# Minibinder mutations against FliT

The target is the flagellar protein FliT from Allobacillus.

Target sequence: MDNQLTQLKNLLERTIEKVESLADKHDHETFIEVVEQTADERDELLKELNLTDSERKANQEEIDEVIRLDQQLNHMVNQYFDSFKREIILLKKKKDTNLKYTNPYSKMKSPDGAFLDKRK

Starting binder: MKKYFFIKFIEKYKKLLKKKIKVFRKALKLLKEAKETGDDALLDVLEELLDELEELNESWNDSIIEVFEAFVD

Here is the predicted structure of the unmutated complex.
Amino acid sequence: MDNQLTQLKNLLERTIEKVESLADKHDHETFIEVVEQTADERDELLKELNLTDSERKANQEEIDEVIRLDQQLNHMVNQYFDSFKREIILLKKKKDTNLKYTNPYSKMKSPDGAFLDKRK
Amino acid sequence: MKKYFFIKFIEKYKKLLKKKIKVFRKALKLLKEAKETGDDALLDVLEELLDELEELNESWNDSIIEVFEAFVD
């Protein structure tokens, strides 16, 4: 019978594999659903986890692995957010580049350029 | 003290992750709206949300490095 610690390890391993499969697809909705469901399942397992000091010592190797996997997942999530941030920066950069190359006068009074620049 | 590190580590990461999920969902909603409406001002709001995510990441990384340095060896 898998205990909660082993179930937690298996959950994290499956999540890492799934997140790796999503890294190149930019499917943001699926990514966040996977991460959110993992967070919820982890919360359920942690609520049931009851380790005495002797049980913790007896399972230290698996506990260390769970910590490592959790750190790995955190790193992968942060990398995904960094990639998403770069996507947004590129979208803003393309907008600014198009404005600069289309017409020098668009910054002053063109219907679109003036209001885009005045976003305040 | 050290025997509770595992539980405290997992609980702190859980709270951080849920906070990041909340902010990211709001960012995705704004991105979708920006694409549908063409409203470039929403990209500025979105960038502010991404700064919040970055602040959460930096705070977590600093805290973990300090904790690991205290307990490694």
């Amino acid at each position: 019978m898998d205990n909660q610690l082993t179930q937690l390890k298996n959950l994290l391993e499956r999540t890492i594999e799934k997140v790796e499969s999503l890294a190149d697809k930019h499917d943001h909705e699926t990514f966040i659903e996977v991460v959110e469901q993992t967070a919820d399942e982890r919360d359920e397992l942690l609520k049931e986890l009851n380790l005495t000091d002797s049980e913790r010592k007896a399972n230290q190797e698996e506990i260390d692995e769970v910590i490592r996997l959790d750190q790995q997942l955190n790193h992968m999530v942060n990398q995904y957010f960094d990639s998403f941030k770069r996507e947004i920066i590129l979208l803003k950069k393309k907008k600014d580049t198009n404005l600069k190359y289309t017409n020098p006068y668009s910054k002053m009074k063109s219907p679109d350029g003036a209001f885009l620049d005045k976003r305040k | 003290m050290k025997k509770y590190f595992f539980i405290k580590f997992i609980e702190k990461y859980k709270k951080l992750l849920k906070k990041k999920i909340k902010v990211f969902r709001k960012a995705l909603k704004l991105l979708k709206e920006a694409k549908e409406t063409g409203d470039d001002a929403l990209l500025d709001v979105l960038e502010e949300l991404l700064d919040e995510l970055e602040e959460l990441n930096e705070s977590w990384n600093d805290s973990i490095i300090e904790v690991f340095e205290a307990f490694v060896d």

All structures here were modelled, and every verdict on binding is a prediction drawn from those models, not a measurement.

## Step 1: K35L and L50E

The binder's Lys35 only grazed the target's Glu87, while Leu50 lay against the target's Phe84, Lys85 and Ile88. With K35L and L50E, computed binding went down, and the starting binder remained the working design. Leu35 reached the target's Leu91, but Glu50 kept only Lys85. Replacing a leucine on that largely hydrophobic patch with a carboxylate probably cost more than Leu35 added.

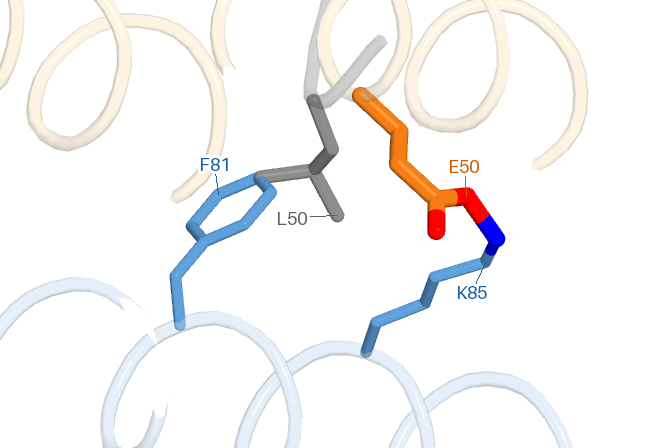
L50E by the target's Phe81 and Lys85, with the old binder laid onto the new pose; old side chains are gray, new ones orange and target residues blue. In every panel, a dashed line is a polar contact in that particular model; the text follows the consensus of the predictions, so the two can differ.

## Step 2: R25I and E54I

These mutations replaced two salt-bridging binder residues: Arg25, which paired with the target's Glu36 and touched Ile32, and Glu54, which paired with its Lys85. The variant ranked worse and was dropped. Ile25 still met Ile32, Ile54 scarcely reached the target's Phe81, and the binder moved. The isoleucines apparently offered too little packing to replace the ion pairs.

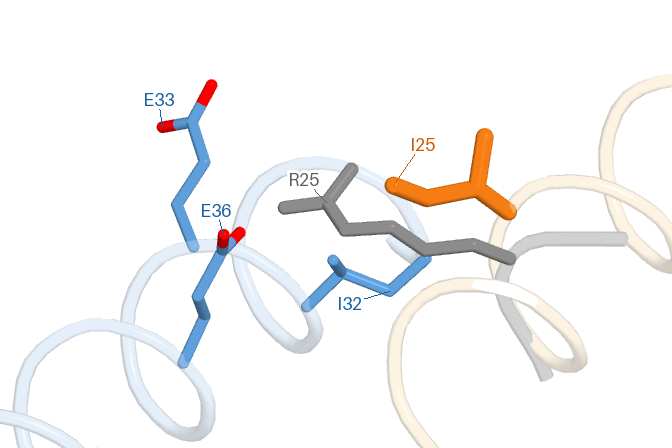
R25I with the target's Ile32, Glu33 and Glu36.

## Step 3: A27L, L28I and L53A

In the binder, Ala27 brushed the target's Phe84, Leu28 touched its His28 and Phe84, and Leu53 rested on its Phe81. Changing all three reduced predicted binding, so none was kept. Leu27 now met Phe84 and Ile28 retained both partners, but Ala53 lost contact and the binder settled differently. Less coverage of Phe81 may have contributed.

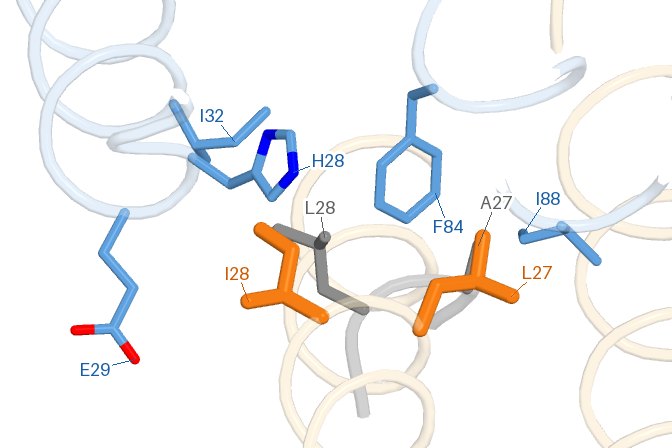
L28I and A27L near the target's His28, Ile32 and Phe84.

## Step 4: K14Q and L31N

On the binder's first helix, Lys14 formed a salt bridge with the target's Asp43, and Leu31 touched its Phe84 and Ile88. K14Q with L31N ranked better and became the working design. Gln14 hydrogen-bonded to the target's Arg42, Asp43 and the backbone of Ala39, while Asn31 kept only Phe84. An amide can both donate and accept hydrogen bonds, which plausibly suited this mixed-charge site, although neither mutation was tested alone.

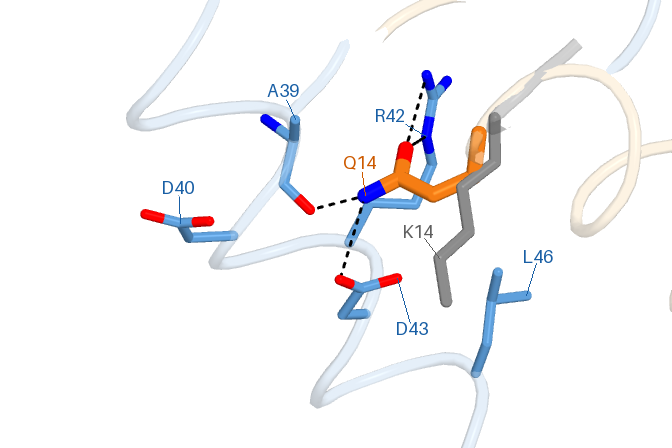
K14Q beside the target's Ala39, Arg42 and Asp43.

## Step 5: K3L and L43Y

The binder's Lys3 lay against the target's Asp53, and Leu43 against its Leu91 and Lys92. After K3L and L43Y, predicted binding was essentially unchanged, and the working design stood. Leu3 met the target's Leu51 and Arg56, while Tyr43 retained only Lys92. Either both ends of the interface tolerated the swaps or their effects cancelled.

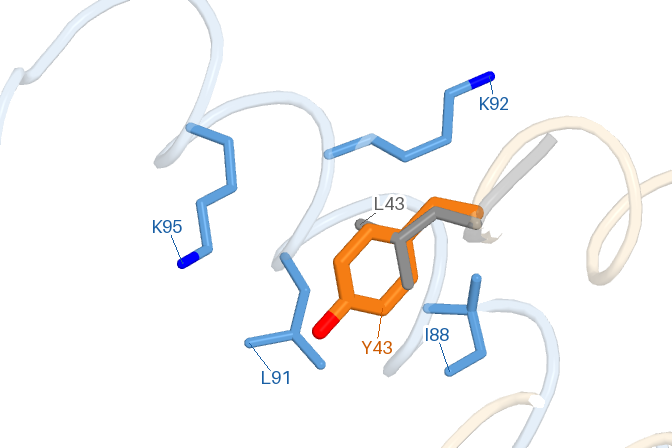
L43Y near the target's Ile88, Leu91, Lys92 and Lys95.

## Step 6: I10L

The binder's Ile10, in contact with the target's Arg42 and Leu46, was changed to leucine. Computed binding went up, and I10L joined the working design. Leu10 kept both partners and added a backbone hydrogen bond with Arg42, and the neighbouring Phe9 gained contact with the target's Ile67. Leucine branches farther from the backbone than isoleucine, which may have let the helix seat more closely.

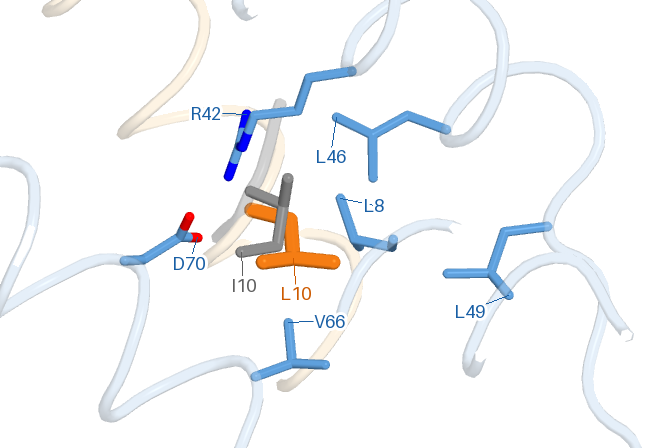
I10L among the target's Leu8, Arg42, Leu46 and Val66.

## Step 7: L10E, N31G and E47K

Here the binder's Leu10 lay against the target's Arg42 and Leu46, Asn31 touched its Phe84, and Glu47 paired with its Lys92. The triple mutant ranked worse and was set aside. Glu10 formed a salt bridge with Arg42 but sat close to the target's negatively charged Asp70, and both Gly31 and Lys47 lost contact. Charge repulsion at position 10 was one plausible cause, along with those losses.

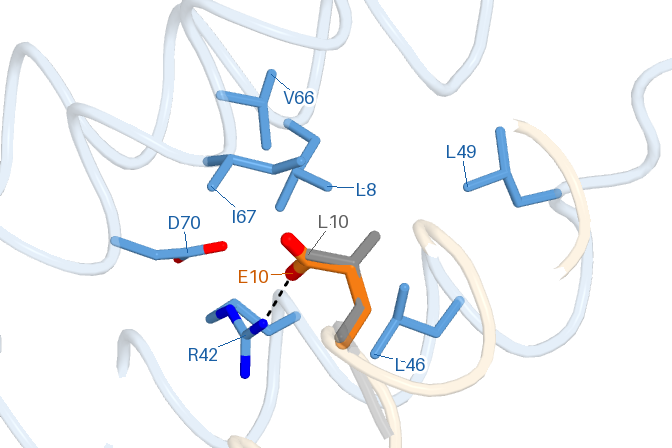
L10E with the target's Arg42, Leu46 and Asp70.

## Step 8: L10H and L46Y

Two binder leucines were replaced with rings: Leu10, at the target's Arg42 and Leu46, and the binder's own Leu46, at the target's Ile88. Predicted binding was sharply reduced, and both leucines stayed. His10 lost Arg42, Tyr46 touched the target's Phe84 as well as Ile88, and the binder was displaced. One or both rings probably fitted poorly where a leucine had sat.

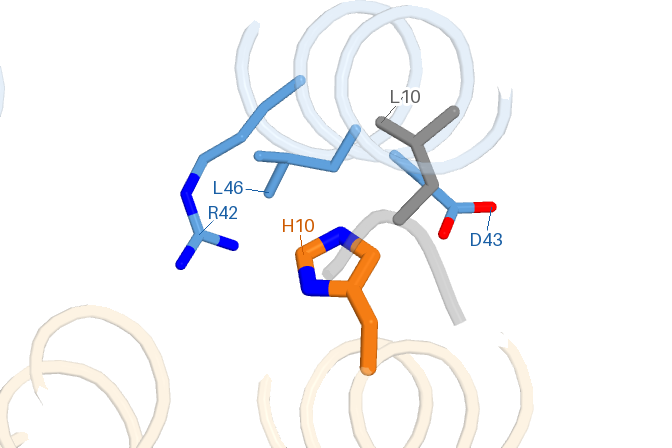
L10H by the target's Arg42, Asp43 and Leu46, with the old binder laid onto the new pose.

## Step 9: L46M

The binder's Leu46, which touched the target's Ile88, became methionine. The design ranked about the same, so leucine was retained. Met46 reached the target's Phe84 and Ile88, and the binder's Leu43 gained Ile88 as Leu50 lost it. A flexible side chain of similar size seemingly just redistributed the packing.

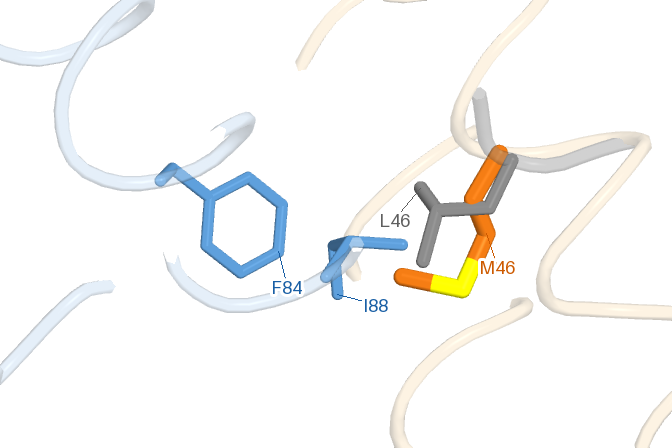
L46M against the target's Phe84 and Ile88.

## Step 10: L46P and L53I

On the binder's second helix, Leu46 contacted the target's Ile88 and Leu53 its Phe81. Computed binding went down with L46P and L53I, and the pair was discarded. Ile53 still met Phe81, but Pro46 hardly reached Ile88, which the binder's Leu50 also lost. Proline was the likelier cause, being short and prone to distort helices.

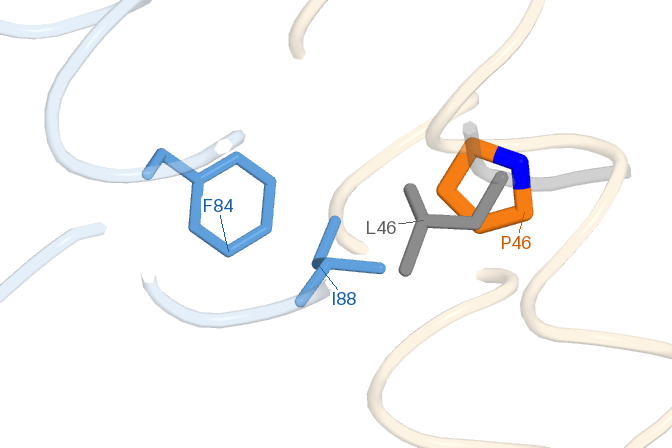
L46P near the target's Phe84 and Ile88.

## Step 11: I21V, E47I and V72Q

The binder's Ile21 lay against the target's Ile32, Val35 and Glu36, Glu47 paired with its Lys92, and Val72 had no lasting contact. Together the mutations improved predicted binding, and all were carried forward. Val21 kept the same partners, Gln72 stayed clear of the target, and Ile47 traded the salt bridge for the target's Ile88 and Ile89. That hydrophobic contact, which Lys47 had not supplied, may explain the gain, but it was not isolated.

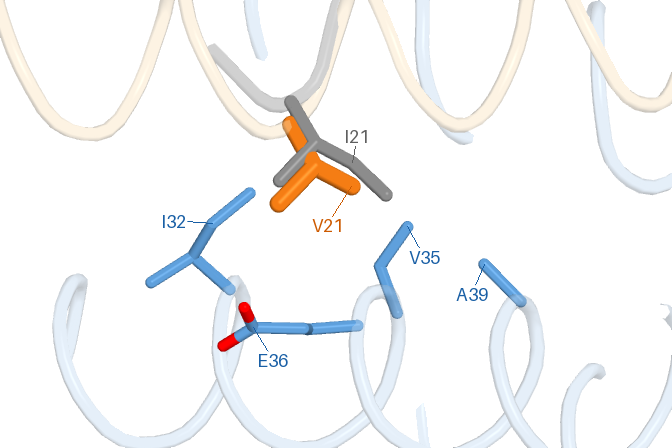
I21V with the target's Ile32, Val35, Glu36 and Ala39.

## Step 12: F24R and E54D

The binder's Phe24 nestled among the target's Phe31, Ile32, Tyr80, Phe81 and Phe84. Glu54 paired with the target's Lys85, close to its like-charged Asp82. F24R with E54D ranked worse and was not adopted. Asp54 preserved both relationships, whereas Arg24 hydrogen-bonded to the target's Asn78 but lost Phe31, Tyr80 and Phe84. A charged side chain was probably a poor substitute in this aromatic pocket.

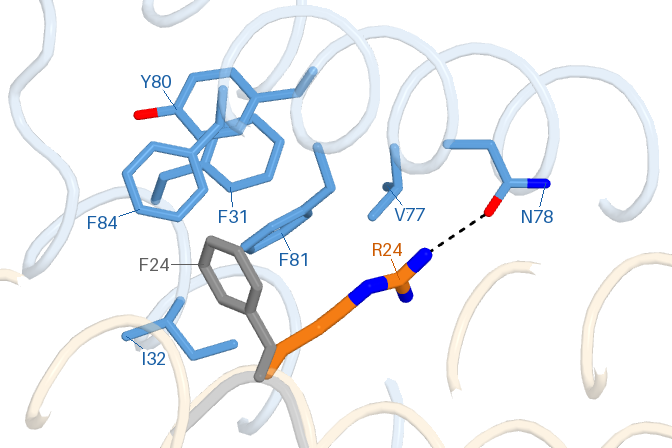
F24R amid the target's Phe31, Asn78, Tyr80, Phe81 and Phe84.

## Step 13: D39T and F71Q

Neither Asp39, in the binder's loop, nor Phe71, near its C-terminus, touched the target consistently. With D39T and F71Q, computed binding went up, giving a new working design. The new residues also stayed off the target. Elsewhere, the binder's Lys3 gained a hydrogen bond to the backbone of the target's Leu51, and Asn57 lost packing against the target's Asn78. The contacts did not clearly explain the result.

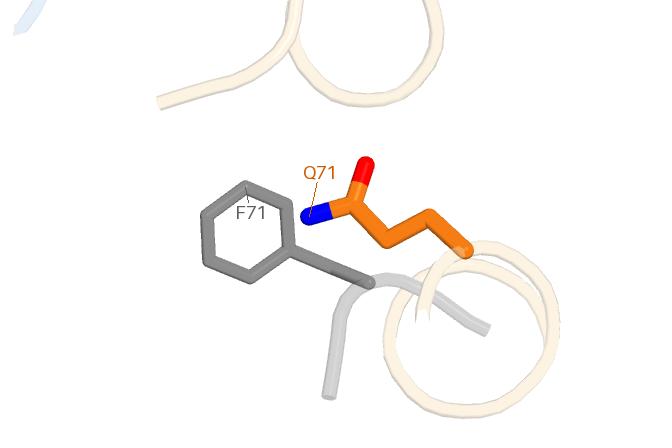
F71Q, with the old binder laid onto the new pose and no target residue close enough to draw.

## Step 14: L17A and I65E

The binder's Leu17 rested on the target's Ala39, while Ile65 had no stable target partner. L17A with I65E ranked far worse, leaving the working design as it was. Neither new residue held a contact, and the binder's Tyr13 lost its hydrogen bond to the backbone of the target's Asn74. Alanine may have left a gap mid-interface, though Glu65 could also have disturbed the binder's own packing.

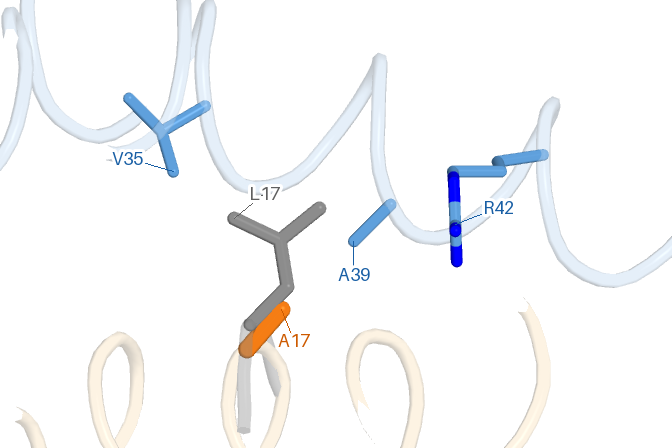
L17A near the target's Val35, Ala39 and Arg42.

## Step 15: K20L, L43Y and L56I

The binder's Lys20 hydrogen-bonded to the target's Asn74 and Asn78 and lay along Phe81. Leu43 touched the target's Ile88, Leu91 and Lys92, and Leu56 made no regular contact. Predicted binding was greatly reduced by the three mutations, and none was kept. Leu20 retained only Phe81, Tyr43 merely skimmed the target, and Ile56 remained apart from it. Because L43Y had been tolerated alongside K3L, the lost Lys20 hydrogen bonds were the stronger suspect.

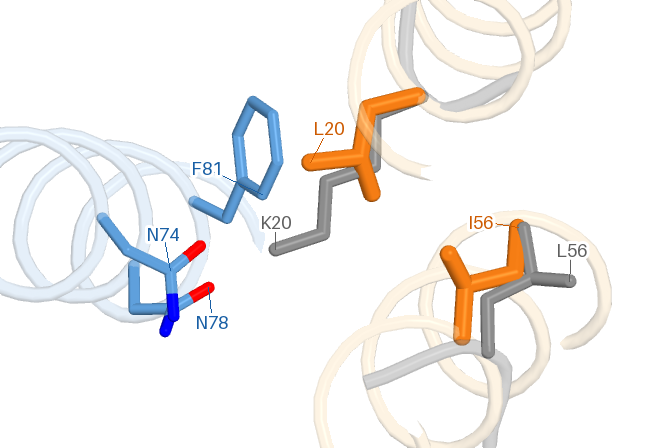
K20L and L56I with the target's Asn74, Asn78 and Phe81.

## Step 16: Y13V, Q14W and L28Y

The binder's Tyr13 spanned the target's Arg42, Asp70 and Asn74, hydrogen-bonding to the Asn74 backbone. Gln14 hydrogen-bonded to the target's Ala39 and Arg42, and Leu28 touched its His28, Glu29 and Phe84. Computed binding went down steeply, and the variant was dropped. Val13 kept only Asp70, Trp14 wedged among the target's Thr38, Ala39, Arg42 and Leu73, and Tyr28 exchanged Phe84 for Ile32. The added bulk apparently could not make up for the lost hydrogen bonds.

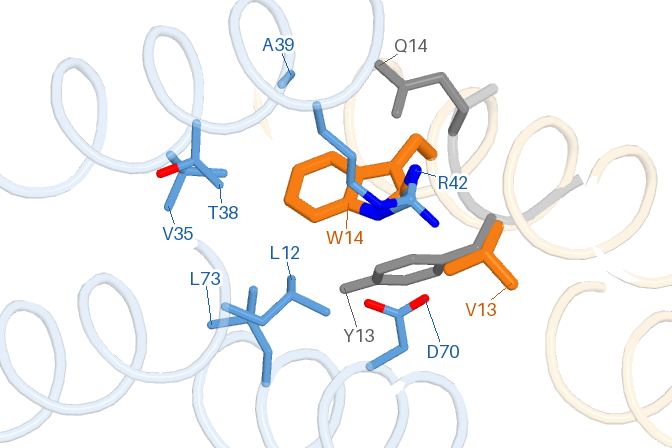
Q14W and Y13V near the target's Thr38, Ala39, Arg42, Asp70 and Leu73.

## The resulting design

The best design was the one from step 13, carrying I10L, K14Q, I21V, L31N, D39T, E47I, F71Q and V72Q. It ranked far better than the starting binder, and its interface was predicted with confidence.

Final binder: MKKYFFIKFLEKYQKLLKKKVKVFRKALKLNKEAKETGTDALLDVLIELLDELEELNESWNDSIIEVFEAQQD

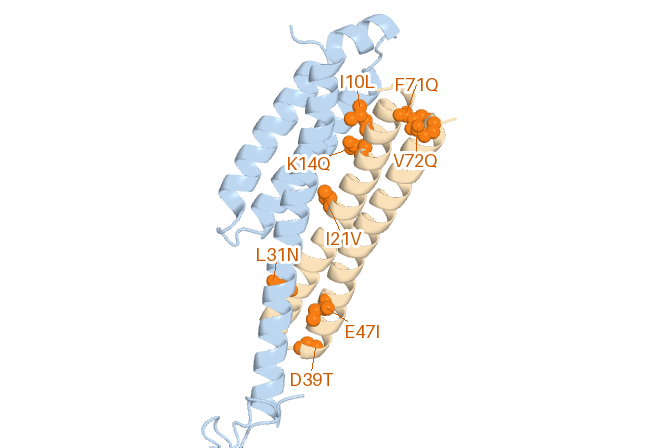
The final complex, with the target pale blue, the binder pale orange and side chains that differ from the start as orange spheres.

## What the predictions favor on FliT

The predictions favored a hydrophobic stripe along the binder's first helix: leucine at 10 against the target's Leu46, leucine at 17 over its Ala39, valine at 21 by its Ile32, and phenylalanine at 24 in the aromatic pocket. The binder's Phe5, Phe6 and Phe9 covered the target's Ile67 but were never varied. On the second helix, aliphatic residues at 46, 47, 50 and 53 covered the target's surface from Phe81 to Ile89, with methionine also tolerated at 46.

Polar side chains were favored where FliT offered partners. The binder's Tyr13 and Lys20 served the target's Asn74, Gln14 served its Ala39 backbone and Arg42, and Arg25 and Glu54 paired with its Glu36 and Lys85.

The changes to avoid, on these predictions, were charges at binder positions 10, 24 and 50, histidine at 10, proline or tyrosine at 46, alanine at 17 or 53, and hydrophobic replacements for those polar anchors. All of these warnings came from combined mutations, and only I10L was shown to improve predicted binding on its own.